The target is the plasmid pRiA4b Orf3-like domain-containing protein from Acidobacteriota.

Target sequence: MPARSPARNIYQVQVELLHTEPKIWRRLLVPPHFTLRRFHQALQAAMGWTNSHMHEFRVGLQTYGAPDKDNDAFGITRRKDERHVLLRELLPHSGTSAFYTYDFGDSWEHEITLEKLRKFDPGAIYPVCIAGEMACPPEDCGGLPGYCQLLEAIRDPRHEQHAEVLELVGQGYDPLRFPLDRVNRRLQKLKSRA

Starting minibinder sequence: SDREEAERAIREVLAGIARVLRRIWSLIRQLKRHGNDPALRAQLAEARRVPFEMEQYLYALRNLKEMGNFDFARIVRDRFRALYNAYFG

Predicted structure:
């Protein structure tokens, strides 16, 4: 028999939400044979979002995502179907990057970089988040401008919307806190055992 | 011009999305104040599907404008207006 399948390696990827300061990012260990559809689900779990908006992966001029019959009929989309493309096809070598956009209205853009290959651990549960910084912006907060306004309201107890915003996001919400355990509980619902 | 007309249509869709987002946040506030009311949860679930549909029109309009296909851009705009009126009318 030949060597064991490509699943013997694990991708270490960094996912950075663009245009925020400080950086909001996650570091994930993901099987390279995930479809892009499954990888999208892992990204949603890692960012704490609800998959309630459109999304798209992009490398150069090539895009990947869910089929879109109406836009296909107009010749608008050249998206490859994410169910038929593997993560190792999107990120073929260490150091390569792809872009991921979630929510075409709020325009949450991310850069995804394959940092390195790691040895597959048969005792581990994948996908898993191993590092990150910051809480992610709340779903539907209105993109970067809405997020900035939300942060201003949280920071200043005299802000007219201070109490209302804290009620919405939760009294213990801390935009600087990376919620590793919560992220991994969400990821575990997507697990692929070794 | 045709390009300016397409840009206005894009702004129209963005305004529609913003209106749905305000409704979503209003429903979230009501749920936090009144508990897990099943009717409010159903309204929130419905409201969350609407931006997804509007984003399809936004994506189409942006690309049709870039391609210079303004006849199809008008078709897409009119479909968006029908969706908007059905949801908010």
């Amino acid at each position: 028999m030949p060597a064991r399948s490509p699943a013997r390696n694990i991708y270490q990827v960094q996912v950075e939400l663009l245009h925020t300061e400080p950086k909001i990012w996650r570091r994930l260990l993901v099987p390279p044979h995930f479809t892009l559809r499954r990888f999208h689900q892992a990204l949603q779990a890692a960012m704490g979002w609800t998959n309630s908006h459109m999304h798209e992966f992009r490398v150069g001029l090539q895009t990947y995502g869910a089929p879109d019959k109406d836009n296909d009929a107009f010749g608008i989309t050249r998206r490859k179907d994410e169910r038929h493309v593997l993560l190792r096809e999107l990120l073929p070598h260490s150091g390569t990057s792809a872009f991921y956009t979630y929510d075409f209205g709020d325009s949450w853009e991310h850069e995804i970089t394959l940092e390195k290959l790691r040895k597959f651990d048969p005792g581990a549960i994948y996908p898993v988040c191993i590092a990150g910084e910051m809480a992610c912006p709340p779903e539907d907060c209105g993109g970067l401008p809405g997020y900035c306004q939300l942060l201003e309201a949280i920071r200043d107890p005299r802000h007219e919307q201070h109490a209302e915003v804290l009620e919405l996001v939760g009294q213990g919400y801390d935009p600087l806190r990376f919620p590793l355990d919560r992220v991994n509980r969400r990821l575990q619902k997507l697990k692929s055992r070794a | 011009s045709d390009r300016e007309e397409a840009e206005r249509a894009i702004r129209e869709v963005l305004a529609g999305i913003a209106r749905v987002l305000r409704r979503i946040w209003s429903l979230i506030r009501q749920l936090k104040r009144h508990g897990n009311d099943p009717a409010l949860r159903a309204q929130l679930a419905e409201a969350r599907r609407v931006p997804f549909e509007m984003e399809q029109y936004l994506y189409a309009l942006r690309n049709l404008k870039e391609m210079g296909n303004f006849d199809f851009a008008r078709i897409v705009r009119d479909r968006f207006r029908a969706l908007y009126n059905a949801y908010f009318g």

All structures and shifts in binding described here are computed predictions, not measurements.

## Mutant 1: F52A+E55Q

The F52A+E55Q mutant is predicted to bind far worse than the start and is dropped. Originally, binder Phe52 rests against target His53 and Met54, while binder Glu55 hydrogen-bonds to target His53 and the backbone of Met54 and Phe104. Alanine removes the ring, and glutamine trades an acceptor oxygen for a donor group. Either could matter, but the mutant cannot be placed reliably on the target.

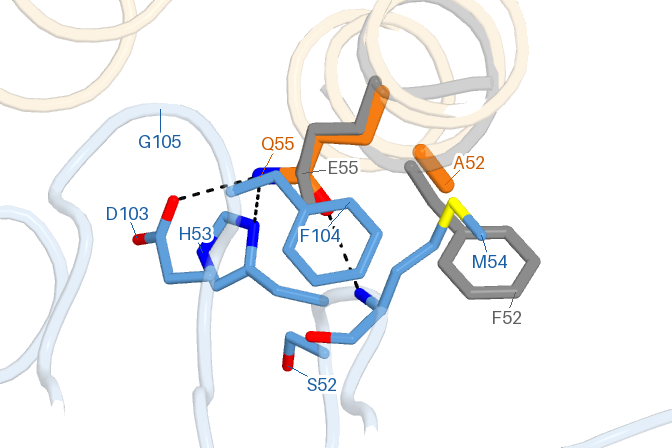
F52A+E55Q near target His53, Met54 and Phe104, with old side chains gray, new ones orange and target residues blue. The close-ups each come from a single predicted structure, whose polar contacts are dashed; the text counts only contacts that most of the models share.

## Mutant 2: F52L+F72Q

Here F52L+F72Q is examined. Predicted binding is enhanced, and this becomes the running best. Binder Leu52 preserves the packing against target His53 and Met54. Binder Gln72 settles against target Phe74, which the old ring only grazed, and binder Tyr59 gains contact with target Asn71 and Arg79. The fit may be closer, though neither change can be credited alone.

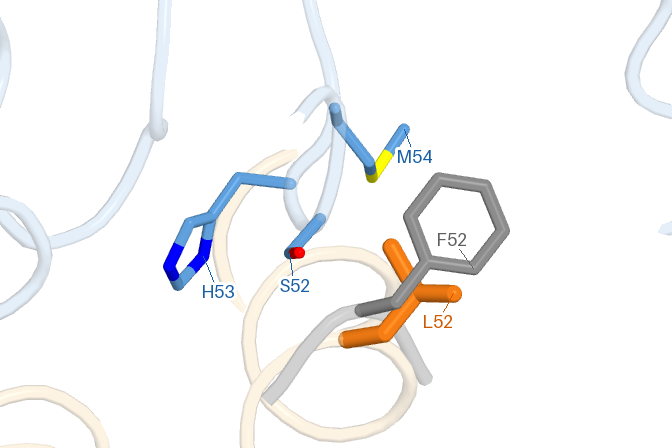
F52L beside target Ser52, His53 and Met54.

## Mutant 3: N63Q+R81Y

N63Q+R81Y leaves predicted affinity about unchanged and is not kept. Binder residue 63 lies against target Ile76 with either amide, and binder residue 81 makes no lasting contact in either form. Binder Arg62 loses its hydrogen bond to the target Phe104 backbone at no evident cost.

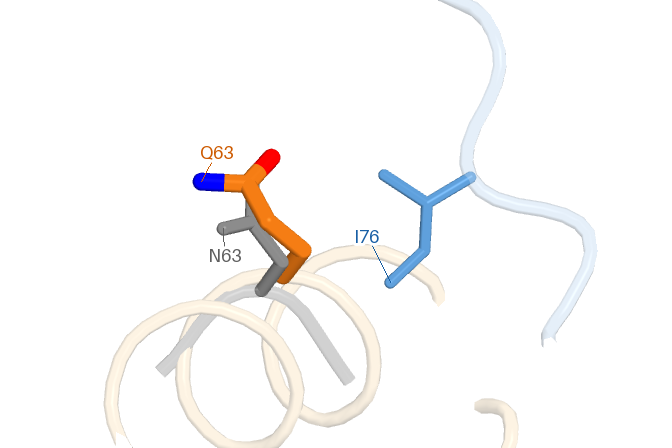
N63Q beside target Ile76.

## Mutant 4: R33W+E55L

The R33W+E55L mutant is expected to bind far worse and is discarded. No dependable bound structure emerges. In the running best, binder Arg33 only brushes target Glu167, so the likelier cause is the loss of binder Glu55, whose side-chain hydrogen bonds leucine cannot make.

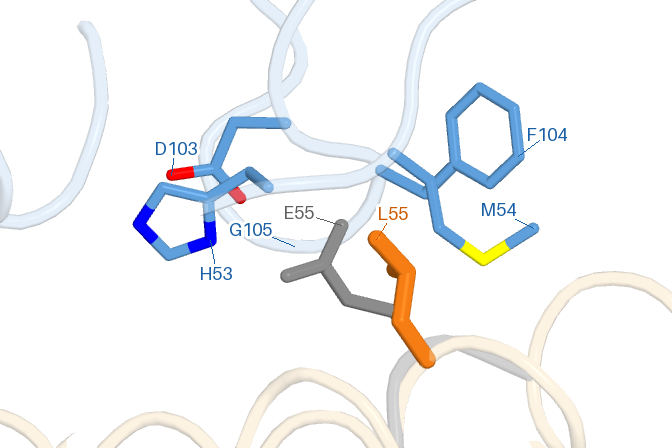
E55L laid onto the earlier design's pose, near target His53, Met54 and Phe104.

## Mutant 5: W25M+L52H

Here W25M+L52H is examined. Modelled binding is greatly diminished, and the running best stands. Binder Trp25 lies against target Asp140, Cys141 and Leu168 and hydrogen-bonds to the Asp140 backbone; methionine retains only Leu168. Binder His52 merely skims target His53 and Met54, where leucine packed. Both sites loosen, and either may account for the decline.

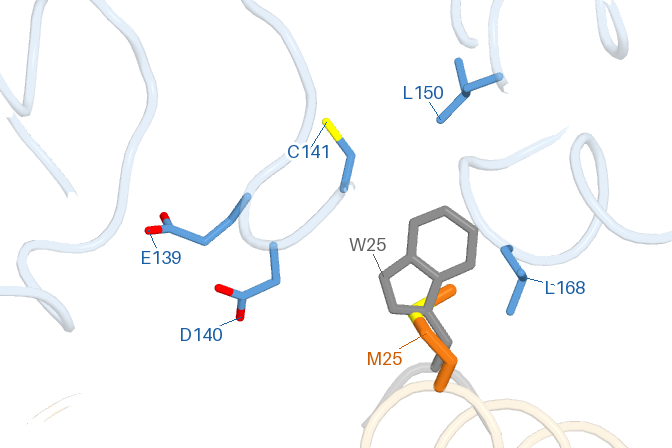
W25M near target Asp140, Cys141 and Leu168.

## Mutant 6: L21H+Q56H

L21H+Q56H keeps computed affinity about level and is set aside. Binder His21 touches target Asp140 as leucine did. Binder His56 stays against target Met54 and adds a hydrogen bond to Asp68. Histidine is mostly uncharged at neutral pH, which may limit what it gains beside these acids.

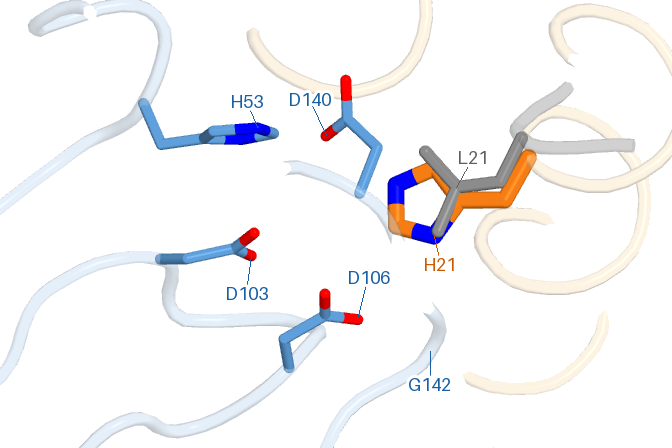
L21H near target Asp103, Asp106 and Asp140.

## Mutant 7: L52D+E55Y

The L52D+E55Y mutant is predicted to bind far worse and is dropped. Its placement is uncertain, so any explanation rests on the old contacts. Binder Asp52 would bring charge against target Met54, and binder Tyr55 would put a bulky ring where a carboxylate accepted hydrogen bonds.

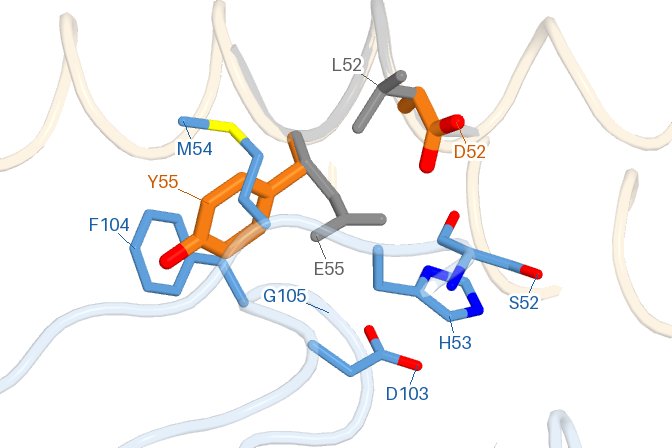
L52D+E55Y laid onto the earlier design's pose, near target His53, Met54 and Phe104.

## Mutant 8: Y59I+R79V

Here Y59I+R79V is examined. Predicted binding falls sharply, with no trustworthy bound arrangement, and the pair is rejected. Binder Tyr59 had spanned target Asn71, Arg79 and Phe104, whereas the binder's own Arg79 scarcely reached target Phe74. Short, branched isoleucine plausibly fails to cover the same surface, although the changes are not separated.

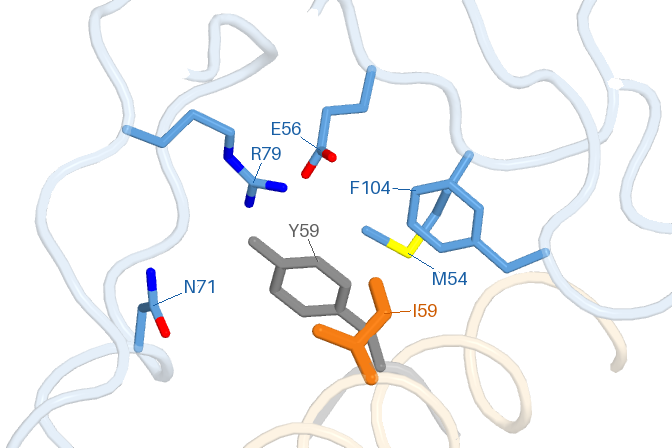
Y59I among target Asn71, Arg79 and Phe104.

## Mutant 9: L21K+Q56R

L21K+Q56R raises predicted affinity greatly and gives the new running best. Where binder Leu21 simply touched target Asp140, lysine forms salt bridges with target Asp103, Asp106 and Asp140. Binder Arg56 keeps the contact with target Met54 and pairs with Asp68 and Asp70. Binder Trp25 also gains packing against target Pro138 and Val169. Matching acidic patches with positive charge probably explains the gain, though this mutant cannot apportion it.

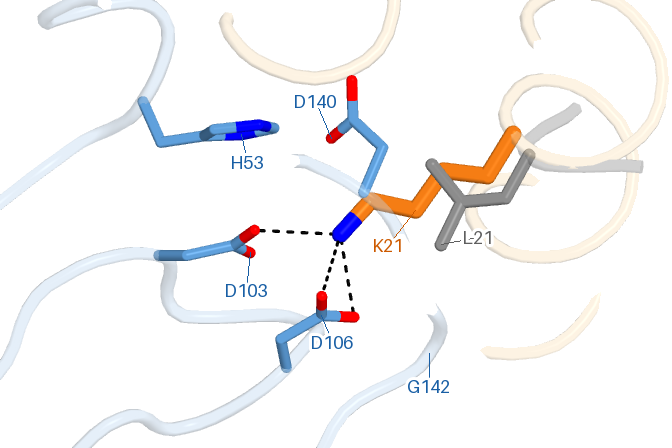
L21K near target Asp103, Asp106 and Asp140.

## Mutant 10: L52M+R56Q

The L52M+R56Q mutant shows no clear predicted gain or loss and is not adopted. Binder Met52 lies against target Ser52 and His53 instead of His53 and Met54. Restoring binder Gln56 removes the salt bridges to target Asp68 and Asp70. Unless methionine compensates, this suggests that binder Lys21 supplies most of the preceding gain.

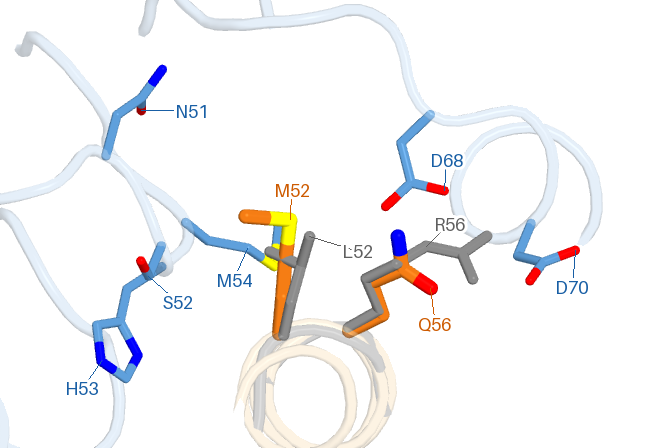
L52M+R56Q near target His53, Met54, Asp68 and Asp70.

## Mutant 11: K32Y+R33K

Here K32Y+R33K is examined. Computed binding is essentially unaffected, and the running best stays. Binder Tyr32 keeps lysine's contact with target Glu167 but not with Leu168, and binder residue 33 loses its faint touch on Glu167. This edge of the interface appears tolerant.

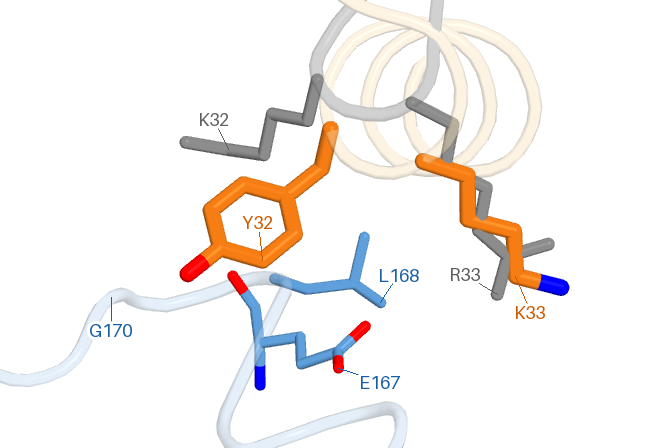
K32Y+R33K beside target Glu167 and Leu168.

## Mutant 12: R29Q+R62I

R29Q+R62I leaves expected affinity much the same and is not carried forward. Binder Gln29 gives up the salt bridge to target Glu164 but still meets Leu168. Binder Ile62 loses arginine's marginal contact with target Phe104. Neither arginine seems essential.

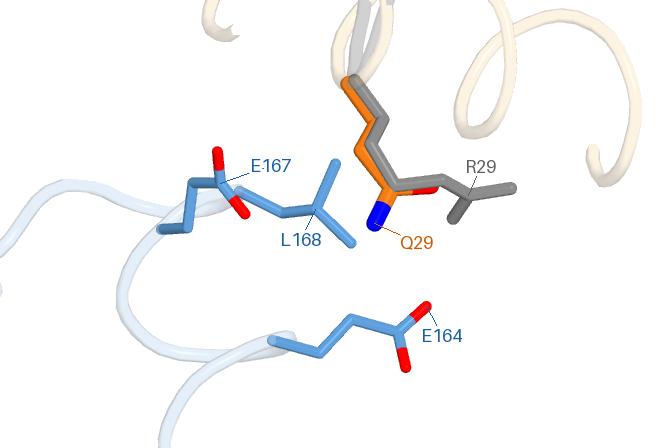
R29Q near target Glu164 and Leu168.

## Mutant 13: I17L+L52W

The I17L+L52W mutant is predicted to bind about equally well and is set aside. Binder residue 17 loosens its contact with target Gly105, while binder Trp52 covers target Ser52 as well as His53 and Met54. There appears to be room for a large ring, but no net reward in this pairing.

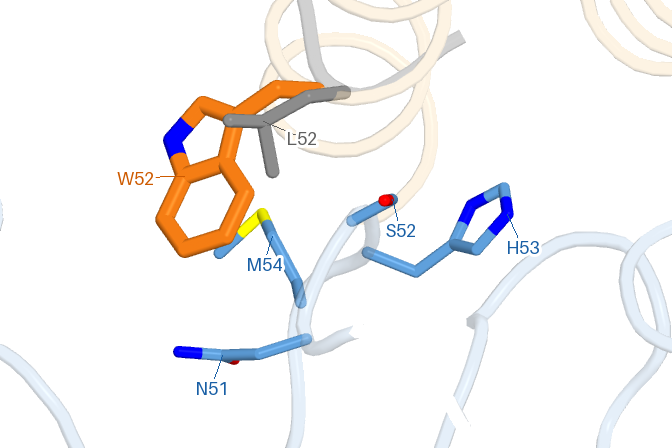
L52W beside target Ser52, His53 and Met54.

## Mutant 14: K21E+K32R

Here K21E+K32R is examined. Modelled binding is diminished, and the mutant is dropped. Binder Glu21 faces target Asp103, Asp106 and Asp140 with like charge where lysine formed salt bridges. Binder Arg32 adds hydrogen bonds to the backbone of target Glu167 and Leu168, so the charge reversal is the more probable cause.

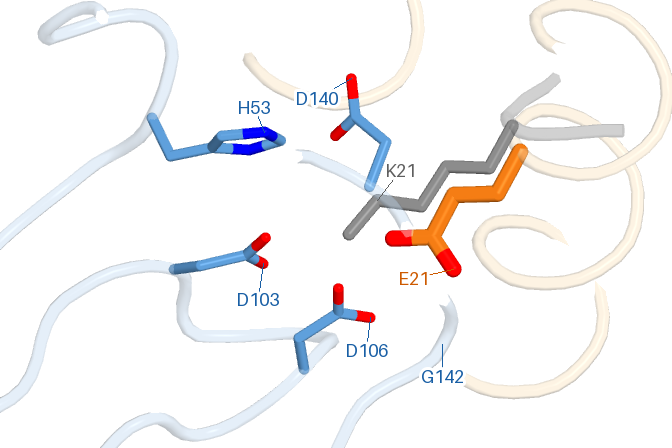
K21E near target Asp103, Asp106 and Asp140.

## Mutant 15: R48T+R56D

R48T+R56D keeps predicted affinity roughly unchanged and is not retained. Binder residue 48 hardly reaches target Ser52 in either form. Binder Asp56 loses arginine's salt bridges and sits near target Asp68 and Asp70, but hydrogen-bonds to Asn71. The contacts do not fully explain why this charge reversal is tolerated.

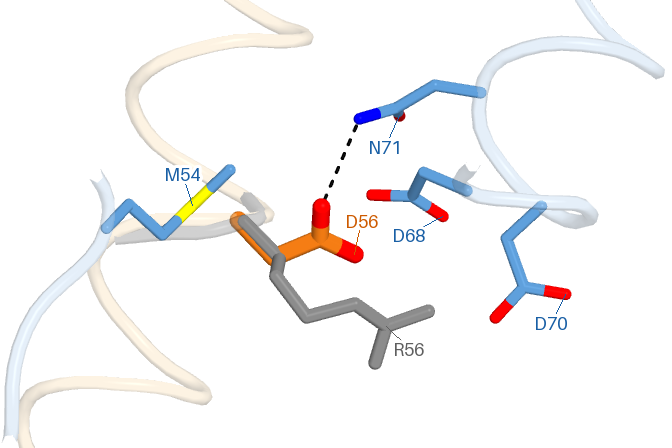
R56D near target Asp68, Asp70 and Asn71.

## Mutant 16: E55F+A60E

The E55F+A60E mutant is expected to bind far worse and is discarded, with no reliable complex to inspect. Phenylalanine cannot reproduce the hydrogen bonds of binder Glu55, and binder Glu60 introduces charge where alanine met target Phe74. Both could contribute.

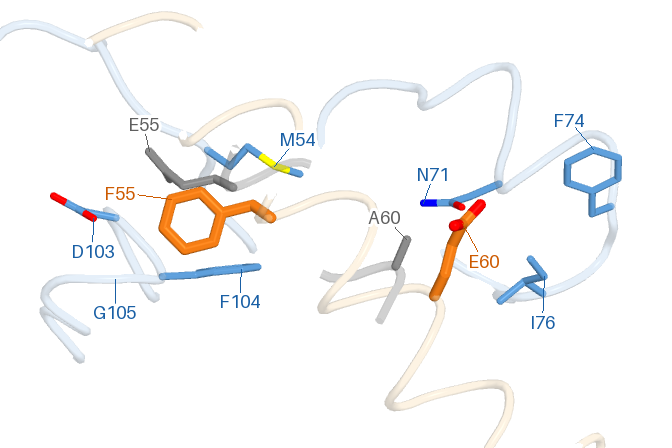
E55F+A60E near target Met54, Phe74 and Phe104.

## Mutant 17: A60L+Q72G

Here A60L+Q72G is examined. Predicted binding is about the same, and the changes are not kept. Binder Leu60 reaches target Asp70 in addition to Phe74, while binder Gly72 gives up most of glutamine's contact with that ring. The effects may cancel, or both may be small.

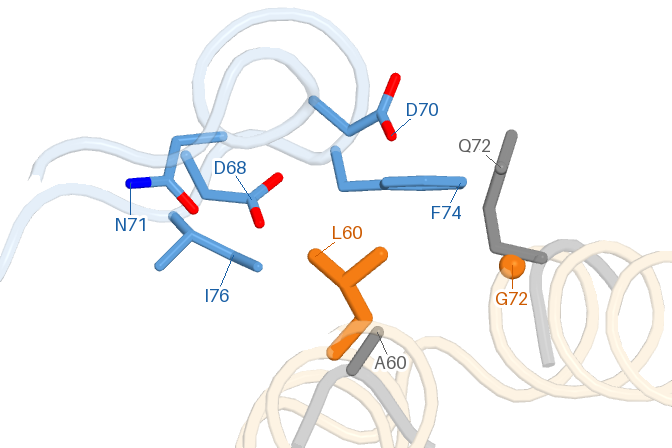
A60L+Q72G near target Asp70 and Phe74.

## The overall best

The best design is mutant 9, which carries L21K+F52L+Q56R+F72Q and is predicted to bind far better than the start, with a confidently modelled interface.

Final sequence: SDREEAERAIREVLAGIARVKRRIWSLIRQLKRHGNDPALRAQLAEARRVPLEMERYLYALRNLKEMGNFDQARIVRDRFRALYNAYFG

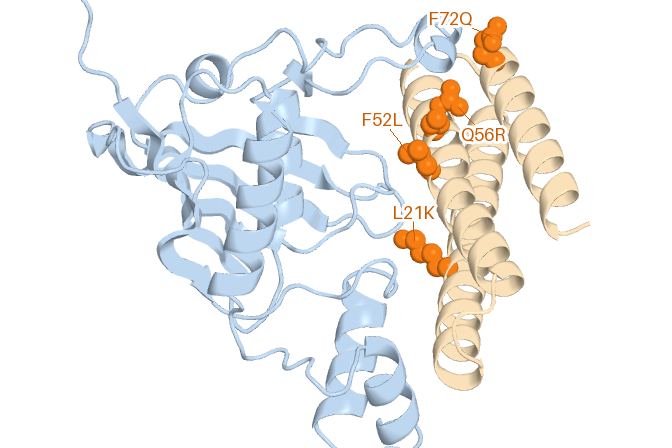
The whole final complex, with the target pale blue, the binder pale orange and side chains that differ from the start as orange spheres.

## What this target wants

The predictions favor a positive side chain at binder position 21, where lysine meets target Asp103, Asp106 and Asp140. They also favor keeping binder Glu55 for its hydrogen bonds to target His53 and nearby backbone, binder Trp25 against target Asp140, Cys141 and Leu168, and binder Tyr59 against target Phe104. Every mutant replacing Glu55, Trp25 or Tyr59 fares far worse, although each carries a second change, so their individual importance is inferred.

Binder position 52 appears to suit a hydrophobic side chain, with leucine, methionine and tryptophan all accommodated. Binder Arg56 and Gln72 belong to the best design, yet both can be replaced in the pairings tried, as can binder residues 29, 32, 33, 48 and 62. A modelled salt bridge alone therefore does not mark a position as important.

The predictions argue against an acid at binder position 21, small or polar residues at 52, loss of the aromatic rings at 25 and 59, and replacement of the carboxylate at 55, even by its amide.